# Mutations in a nanobody against an ArnR1-like winged helix-turn-helix protein

A lone phenylalanine, set in a helix among aliphatic and polar neighbours, marks the site examined here on an ArnR1-like winged helix-turn-helix domain-containing protein from Thermoplasmata. The binder is a 116-residue nanobody. All structures and effects on binding come from computation, not from experiment.

Target sequence: MAKRPISAFDSTYVFPILKRVLVQGEVKLDDLVDIGKYNTLCPRMDMLVENGILNVAFRRTGRQCKIYTLTRRGFNLISALILSDSIFSDTLDITDSELKELLKPIMKHTRYASYAE

Starting nanobody: EVQLVESGGGQVETGGSLRLSCQASGSTSGIVVMAWFRQRPGKEREFVATIYIGSGSTTYGSSVKGRFTISRDNAKSTVYLQMNSLKPEDTAVYYCYAHGVYGRSWGQGTQVTVSS

Structure prediction before any mutation:
């Protein structure tokens, strides 16, 4: 029974990347250069696409470039991460029961929802 | 930072309807979830409804399910709580809540009073 999250959940780079995609709606790799270098970011973007967290599309107006957006699963992931981060804050002013209620909708919209009550 | 302003509270007879609004301003693009909570006199705060801004997914507290509907405008800056078939036990201060990349915020609360 592993106690660590799956490696796709790399909080050093994955959390900042997903927050940026959430805030901007869509991103190019150049939008992320303050988070990490190209050789650090590219494998993580590929991993996020492979795991169904991000969509990638190609823009063909002039130069072709990759555009990344959140999938529904990706939106649920960043939402859960944001809400979970509040657990470590001294300023959490919602109860565990209230947090559970806030999380229910994103549990209902995954294939996992058929296994979670 | 996000600021929340509620409106639409007031007094209504049993069986009536009210629509609450919560307008978010500031760094709203990072909001993932908005919700309504309420606090009845002398009672603990209770969950009413939640909506996820990106997906539109919703959940309701058991005491309001089927009577209340949470929704958002096309710009996603305002969230509504449509309250139908109101009962005296719905009398409470209703609070809007938002959570996102830039933290969490509560509104000031708006009073709803349902008279017999």

Numbering is sequential along each chain, not by an antibody scheme. At the start, the nanobody's CDR1 and CDR2 meet the target helix bearing F75 and S79, and CDR2 also covers target L102, P105 and I106. CDR3 reaches target K19, V23, L83 and the loop around D93, while framework residues meet target D93, I94, E98 and E101. Each design mutates the running best, initially this nanobody, and is compared with it.

## Y97->N + Y102->E

With Y97->N + Y102->E, predicted binding is far weaker. In CDR3, Y97 rests on target I94 and L102, and Y102 on target V23, whereas the mutant has no reliable placement. Smaller polar side chains probably suit these hydrophobic patches poorly, but the two effects cannot be separated.

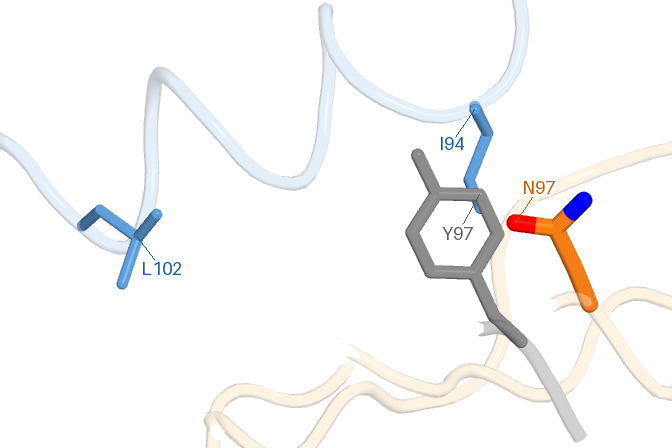
Y97->N near target I94 and L102, with the old side chain gray, the new one orange and target residues blue. Each close-up shows one of several predicted models, with close polar atoms joined by dashes; the text goes by what most predictions agree on, which may be fewer bonds.

## Y52->F

Y52->F leaves predicted affinity essentially unchanged and is not kept. This CDR2 tyrosine touches target F75, S79, L102, P105 and I106 and hydrogen-bonds to the L102 backbone. Phenylalanine loses the bond and trades L102 for L83, while binder S55 leaves target F75. The hydroxyl appears dispensable.

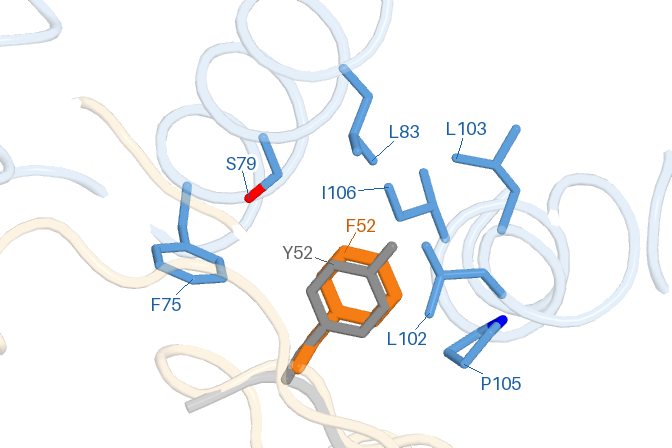
Y52->F among target F75, S79, L83, L102, P105 and I106.

## S55->N

The S55->N design ranks about level with the running best and is set aside. Serine in CDR2 touches only target F75, whereas asparagine also reaches R72 and hydrogen-bonds to N76. Added contacts evidently need not improve the prediction.

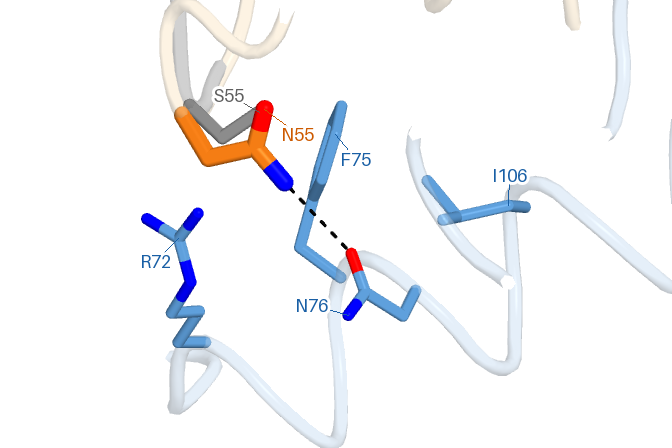
S55->N beside target R72, F75 and N76.

## S29->H + Y102->M

Computed binding goes down with S29->H + Y102->M. CDR1 S29 only grazes target L22 and V23, and CDR3 Y102 lies against V23. The mutant's binding mode is uncertain, and either mutation could be responsible.

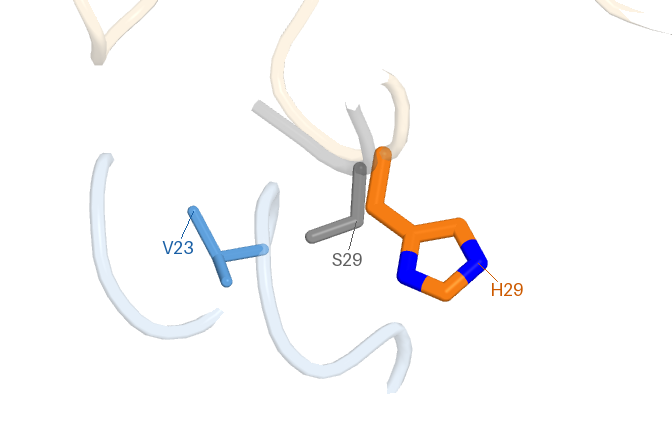
S29->H near target V23.

## Y52->H + I53->W

Y52->H + I53->W is expected to make little difference and is not retained. Histidine keeps only target P105 and I106 from the tyrosine's contacts, and tryptophan, like the isoleucine before it, scarcely reaches target F75. Binder V32 gains target I82 as binder S55 loses F75, so gains and losses may offset each other.

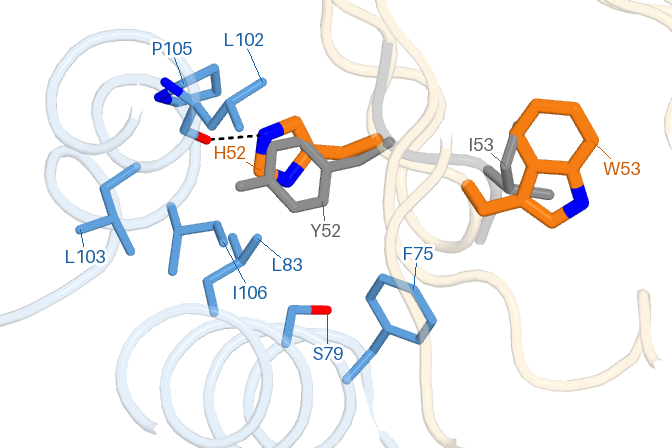
Y52->H + I53->W near target F75, P105 and I106.

## R104->L

R104->L sharply decreases predicted affinity. The CDR3 arginine forms a salt bridge with target D93 and hydrogen-bonds to target T91, including its backbone. Leucine can supply neither charge nor hydrogen bonds, which may explain why no dependable complex emerges.

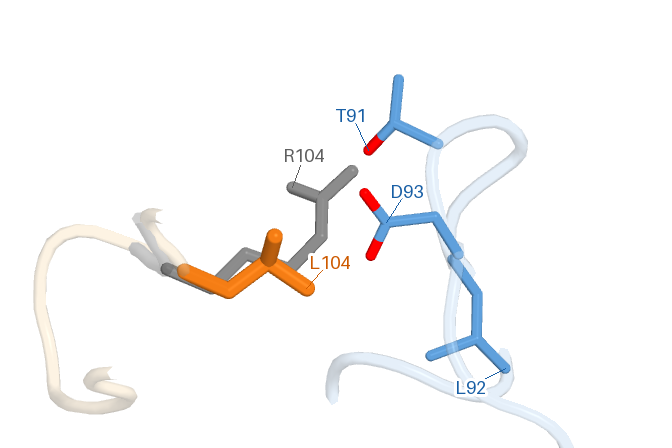
R104->L overlaid on the earlier pose, beside target T91, L92 and D93.

## Y52->F + R104->W

The Y52->F + R104->W design ranks far worse and cannot be placed with confidence. Because Y52->F alone is neutral, suspicion falls on the tryptophan, which cannot replace the arginine's ion pair with target D93.

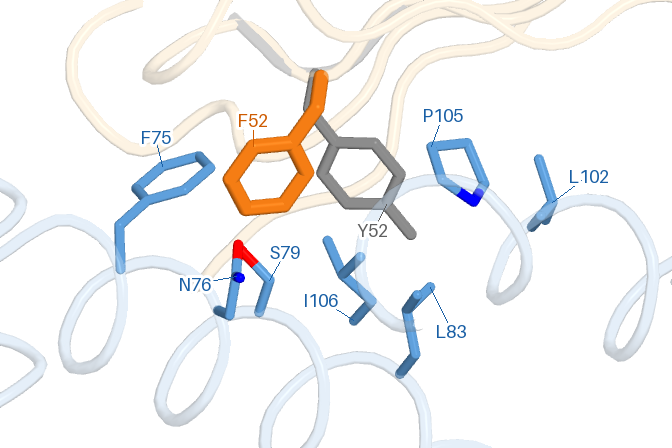
Y52->F overlaid on the earlier pose, near target F75, L102, P105 and I106.

## Y52->L

Predicted binding is stronger with Y52->L, which becomes the running best. Leucine retains target P105 and I106 but gives up the tyrosine's other contacts. Binder V32 gains target I82, the backbone of binder T58 hydrogen-bonds to target K108, and binder S55 slips off target F75. A compact aliphatic side chain may let CDR2 settle more favorably than the rings tried here.

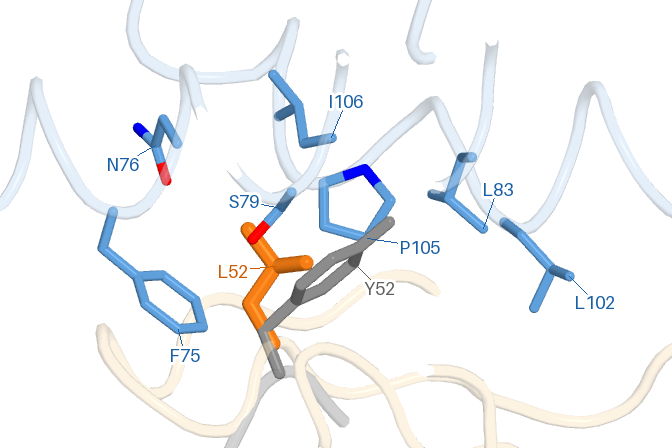
Y52->L among target F75, S79, L102, P105 and I106.

## S55->Y

S55->Y increases predicted affinity and is carried forward with L52. The serine now only brushes target R72, F75 and N76. Tyrosine packs against target T71, R72 and F75 and hydrogen-bonds to the R72 backbone. Its long, polar-tipped ring plausibly covers surface beyond the reach of serine or asparagine, although asparagine was tried with Y52 still present.

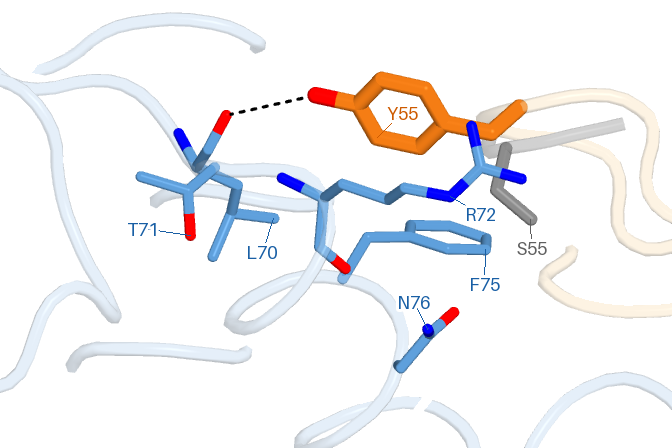
S55->Y beside target L70, T71, R72, F75 and N76.

## R104->Y

Computed binding goes down steeply with R104->Y. In the running best, the arginine hydrogen-bonds to target S89 and the T91 backbone and pairs with D93. The mutant lacks a trustworthy pose, suggesting that a neutral hydrogen-bond donor is no substitute.

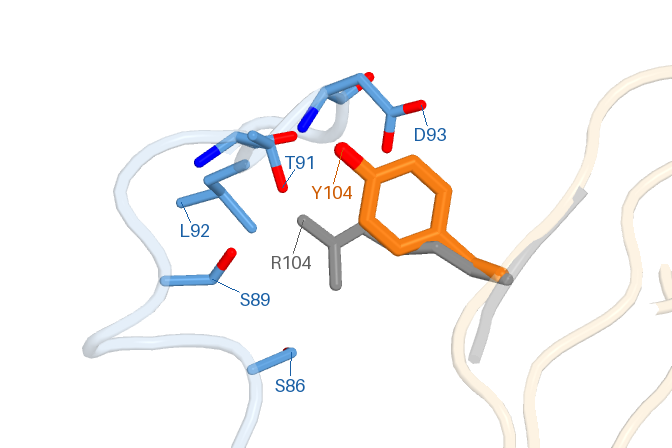
R104->Y overlaid on the earlier pose, beside target S89, T91 and D93.

## T50->Q

T50->Q is expected to hurt badly. This CDR2 threonine sits against target L102 and P105, and with glutamine the placement becomes uncertain. A longer, more polar side chain may not fit that nonpolar surface.

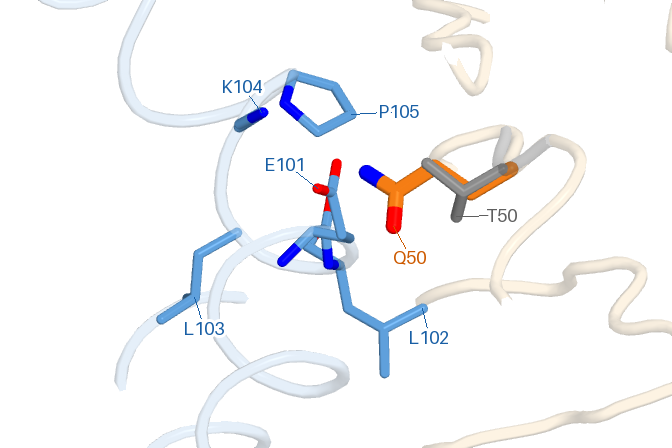
T50->Q overlaid on the earlier pose, near target L102 and P105.

## G54->L

The G54->L design ranks far worse, with no convincing complex. The CDR2 glycine makes only marginal contact with target F75. Leucine might crowd that helix or disfavor a loop conformation that glycine allows.

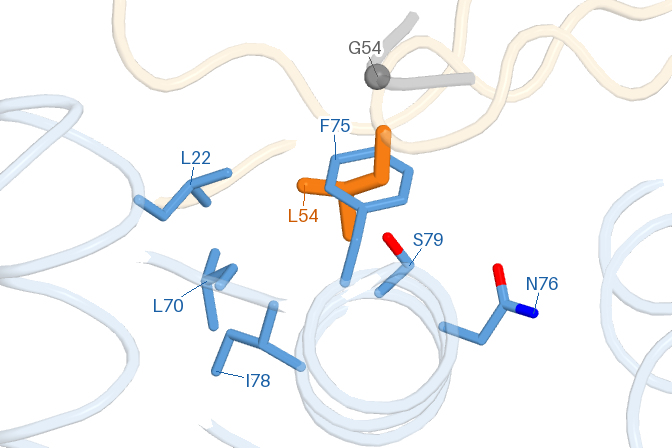
G54->L overlaid on the earlier pose, near target F75, N76 and S79.

## R104->G

R104->G makes predicted binding much weaker and leaves the pose unresolved. Removing the side chain forfeits its links to target S89, T91 and D93. Excess bulk is therefore unlikely to be the common problem with replacements here.

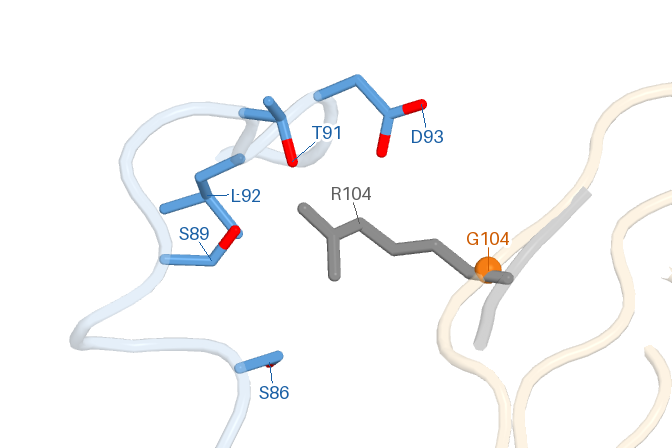
R104->G overlaid on the earlier pose, beside target S89, T91 and D93.

## T59->Y

Predicted affinity decreases greatly with T59->Y. The CDR2 threonine lies against target K104, P105 and K108, whereas the mutant is not reliably positioned. An aromatic ring may be too large so close to this helix.

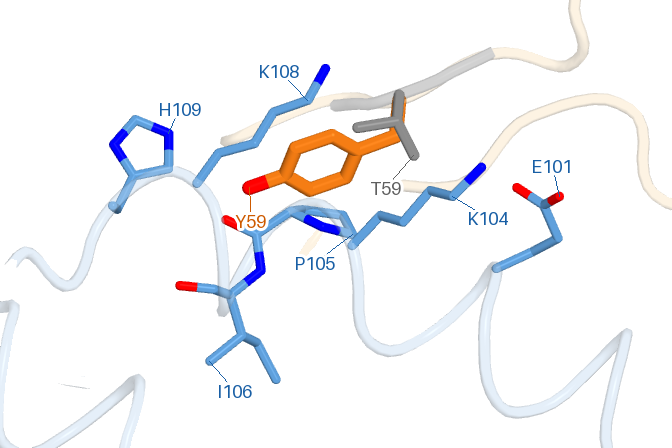
T59->Y overlaid on the earlier pose, near target K104, P105 and K108.

## G30->N + S57->F

G30->N + S57->F ranks far worse and yields no firm binding mode. CDR1 G30 skims target L22 and V23, while CDR2 S57 touches target P105 and hydrogen-bonds to H109. Phenylalanine cannot make that bond, but losing the glycine could matter as well.

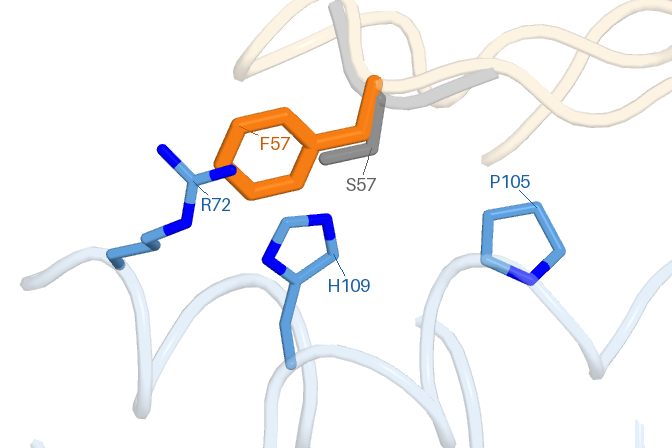
S57->F overlaid on the earlier pose, near target R72, P105 and H109.

## G30->Q

With G30->Q, computed binding goes down markedly. Glutamine, like glycine, hardly meets target L22 and V23. Binder F37 gains target L102 and binder Y55 loses target T71, but these small shifts do not explain so large a drop.

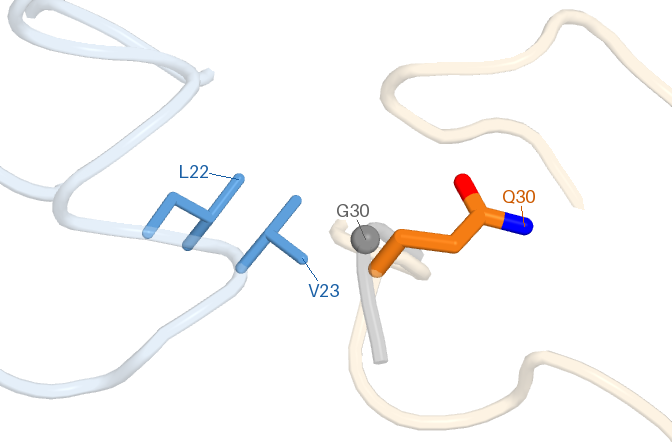
G30->Q near target L22 and V23.

## S29->K + V33->L

S29->K + V33->L is expected to help, and the pair joins L52 and Y55 in the running best. In CDR1, lysine packs against target V23, which serine barely reached, and position 33 switches from target L83 to L102. Binder W106 gains packing against target D93, while binder V101 loses target V23 and binder R104 loses its bond to the target T91 backbone. Longer side chains may cover the hydrophobic patches better, though neither mutation can be credited alone.

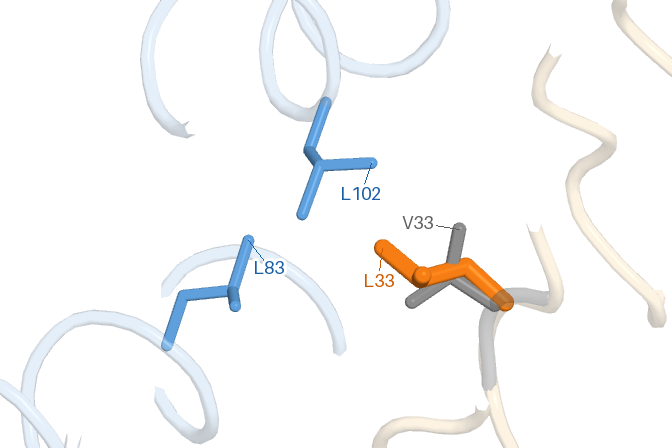
V33->L near target L83 and L102.

## R104->S

Predicted binding is far weaker with R104->S, and the pose is again in doubt. The arginine now contacts only target D93, through packing and the salt bridge. Short, uncharged serine cannot reproduce this, which supports the ion pair as the main contribution.

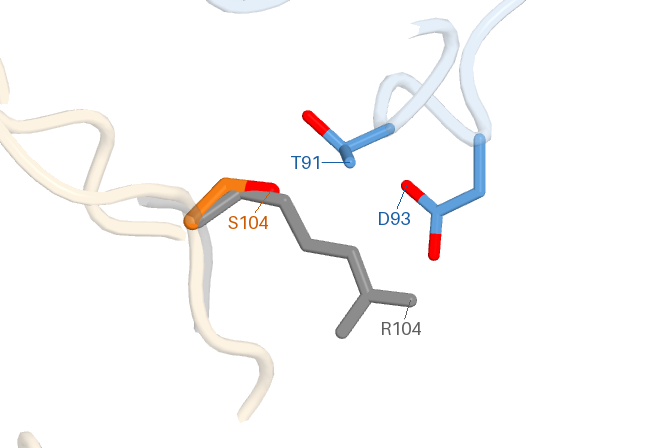
R104->S overlaid on the earlier pose, beside target T91 and D93.

## G56->D

G56->D leaves computed binding about the same and is not adopted. Neither glycine nor aspartate at this CDR2 position touches the target consistently, although binder S57 gains a hydrogen bond to the target P105 backbone. The position probably faces solvent.

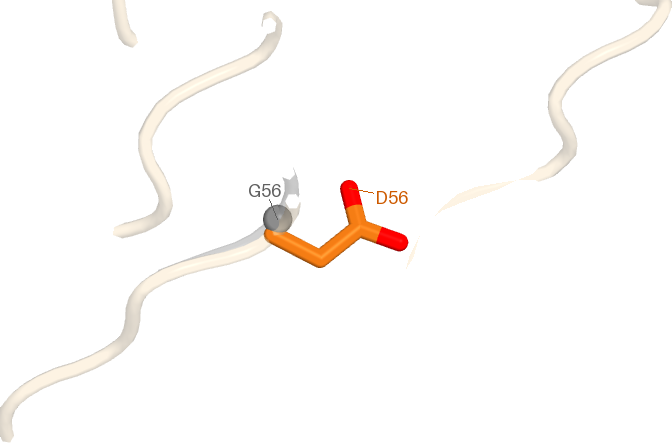
G56->D, with no target residue close enough to be drawn.

## The resulting design and the target's preferences

The best design overall carries S29->K + V33->L + Y52->L + S55->Y. It ranks far better than the start, and its interface is predicted with confidence.

Final nanobody: EVQLVESGGGQVETGGSLRLSCQASGSTKGIVLMAWFRQRPGKEREFVATILIGYGSTTYGSSVKGRFTISRDNAKSTVYLQMNSLKPEDTAVYYCYAHGVYGRSWGQGTQVTVSS

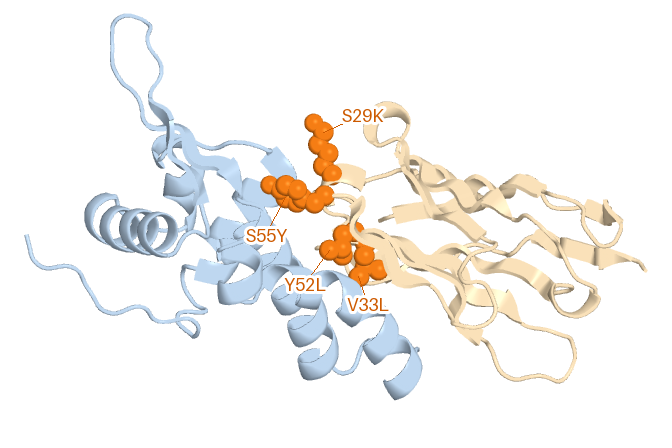
The final complex, with the target pale blue, the binder pale orange and side chains that differ from the start as orange spheres.

The predictions most consistently favor arginine at binder position 104, opposite target D93. Framework residues, never mutated here, surround it: binder W106 meets target D93 and I94, and binder R45 pairs with target E98.

In CDR2, they favor leucine at 52 against target F75, P105 and I106, and tyrosine at 55, which covers target T71, R72 and F75 and bonds to the backbone of L70 and R72. Small threonines suit binder positions 50 and 59, near target P105. On evidence from paired mutations only, binder K29 and L33 are favored beside target V23 and L102, as is keeping binder Y97, Y102 and S57.

The predictions argue against removing the charge at binder position 104, enlarging binder T50 or T59, or replacing binder G30 or G54, even though these glycines make little contact.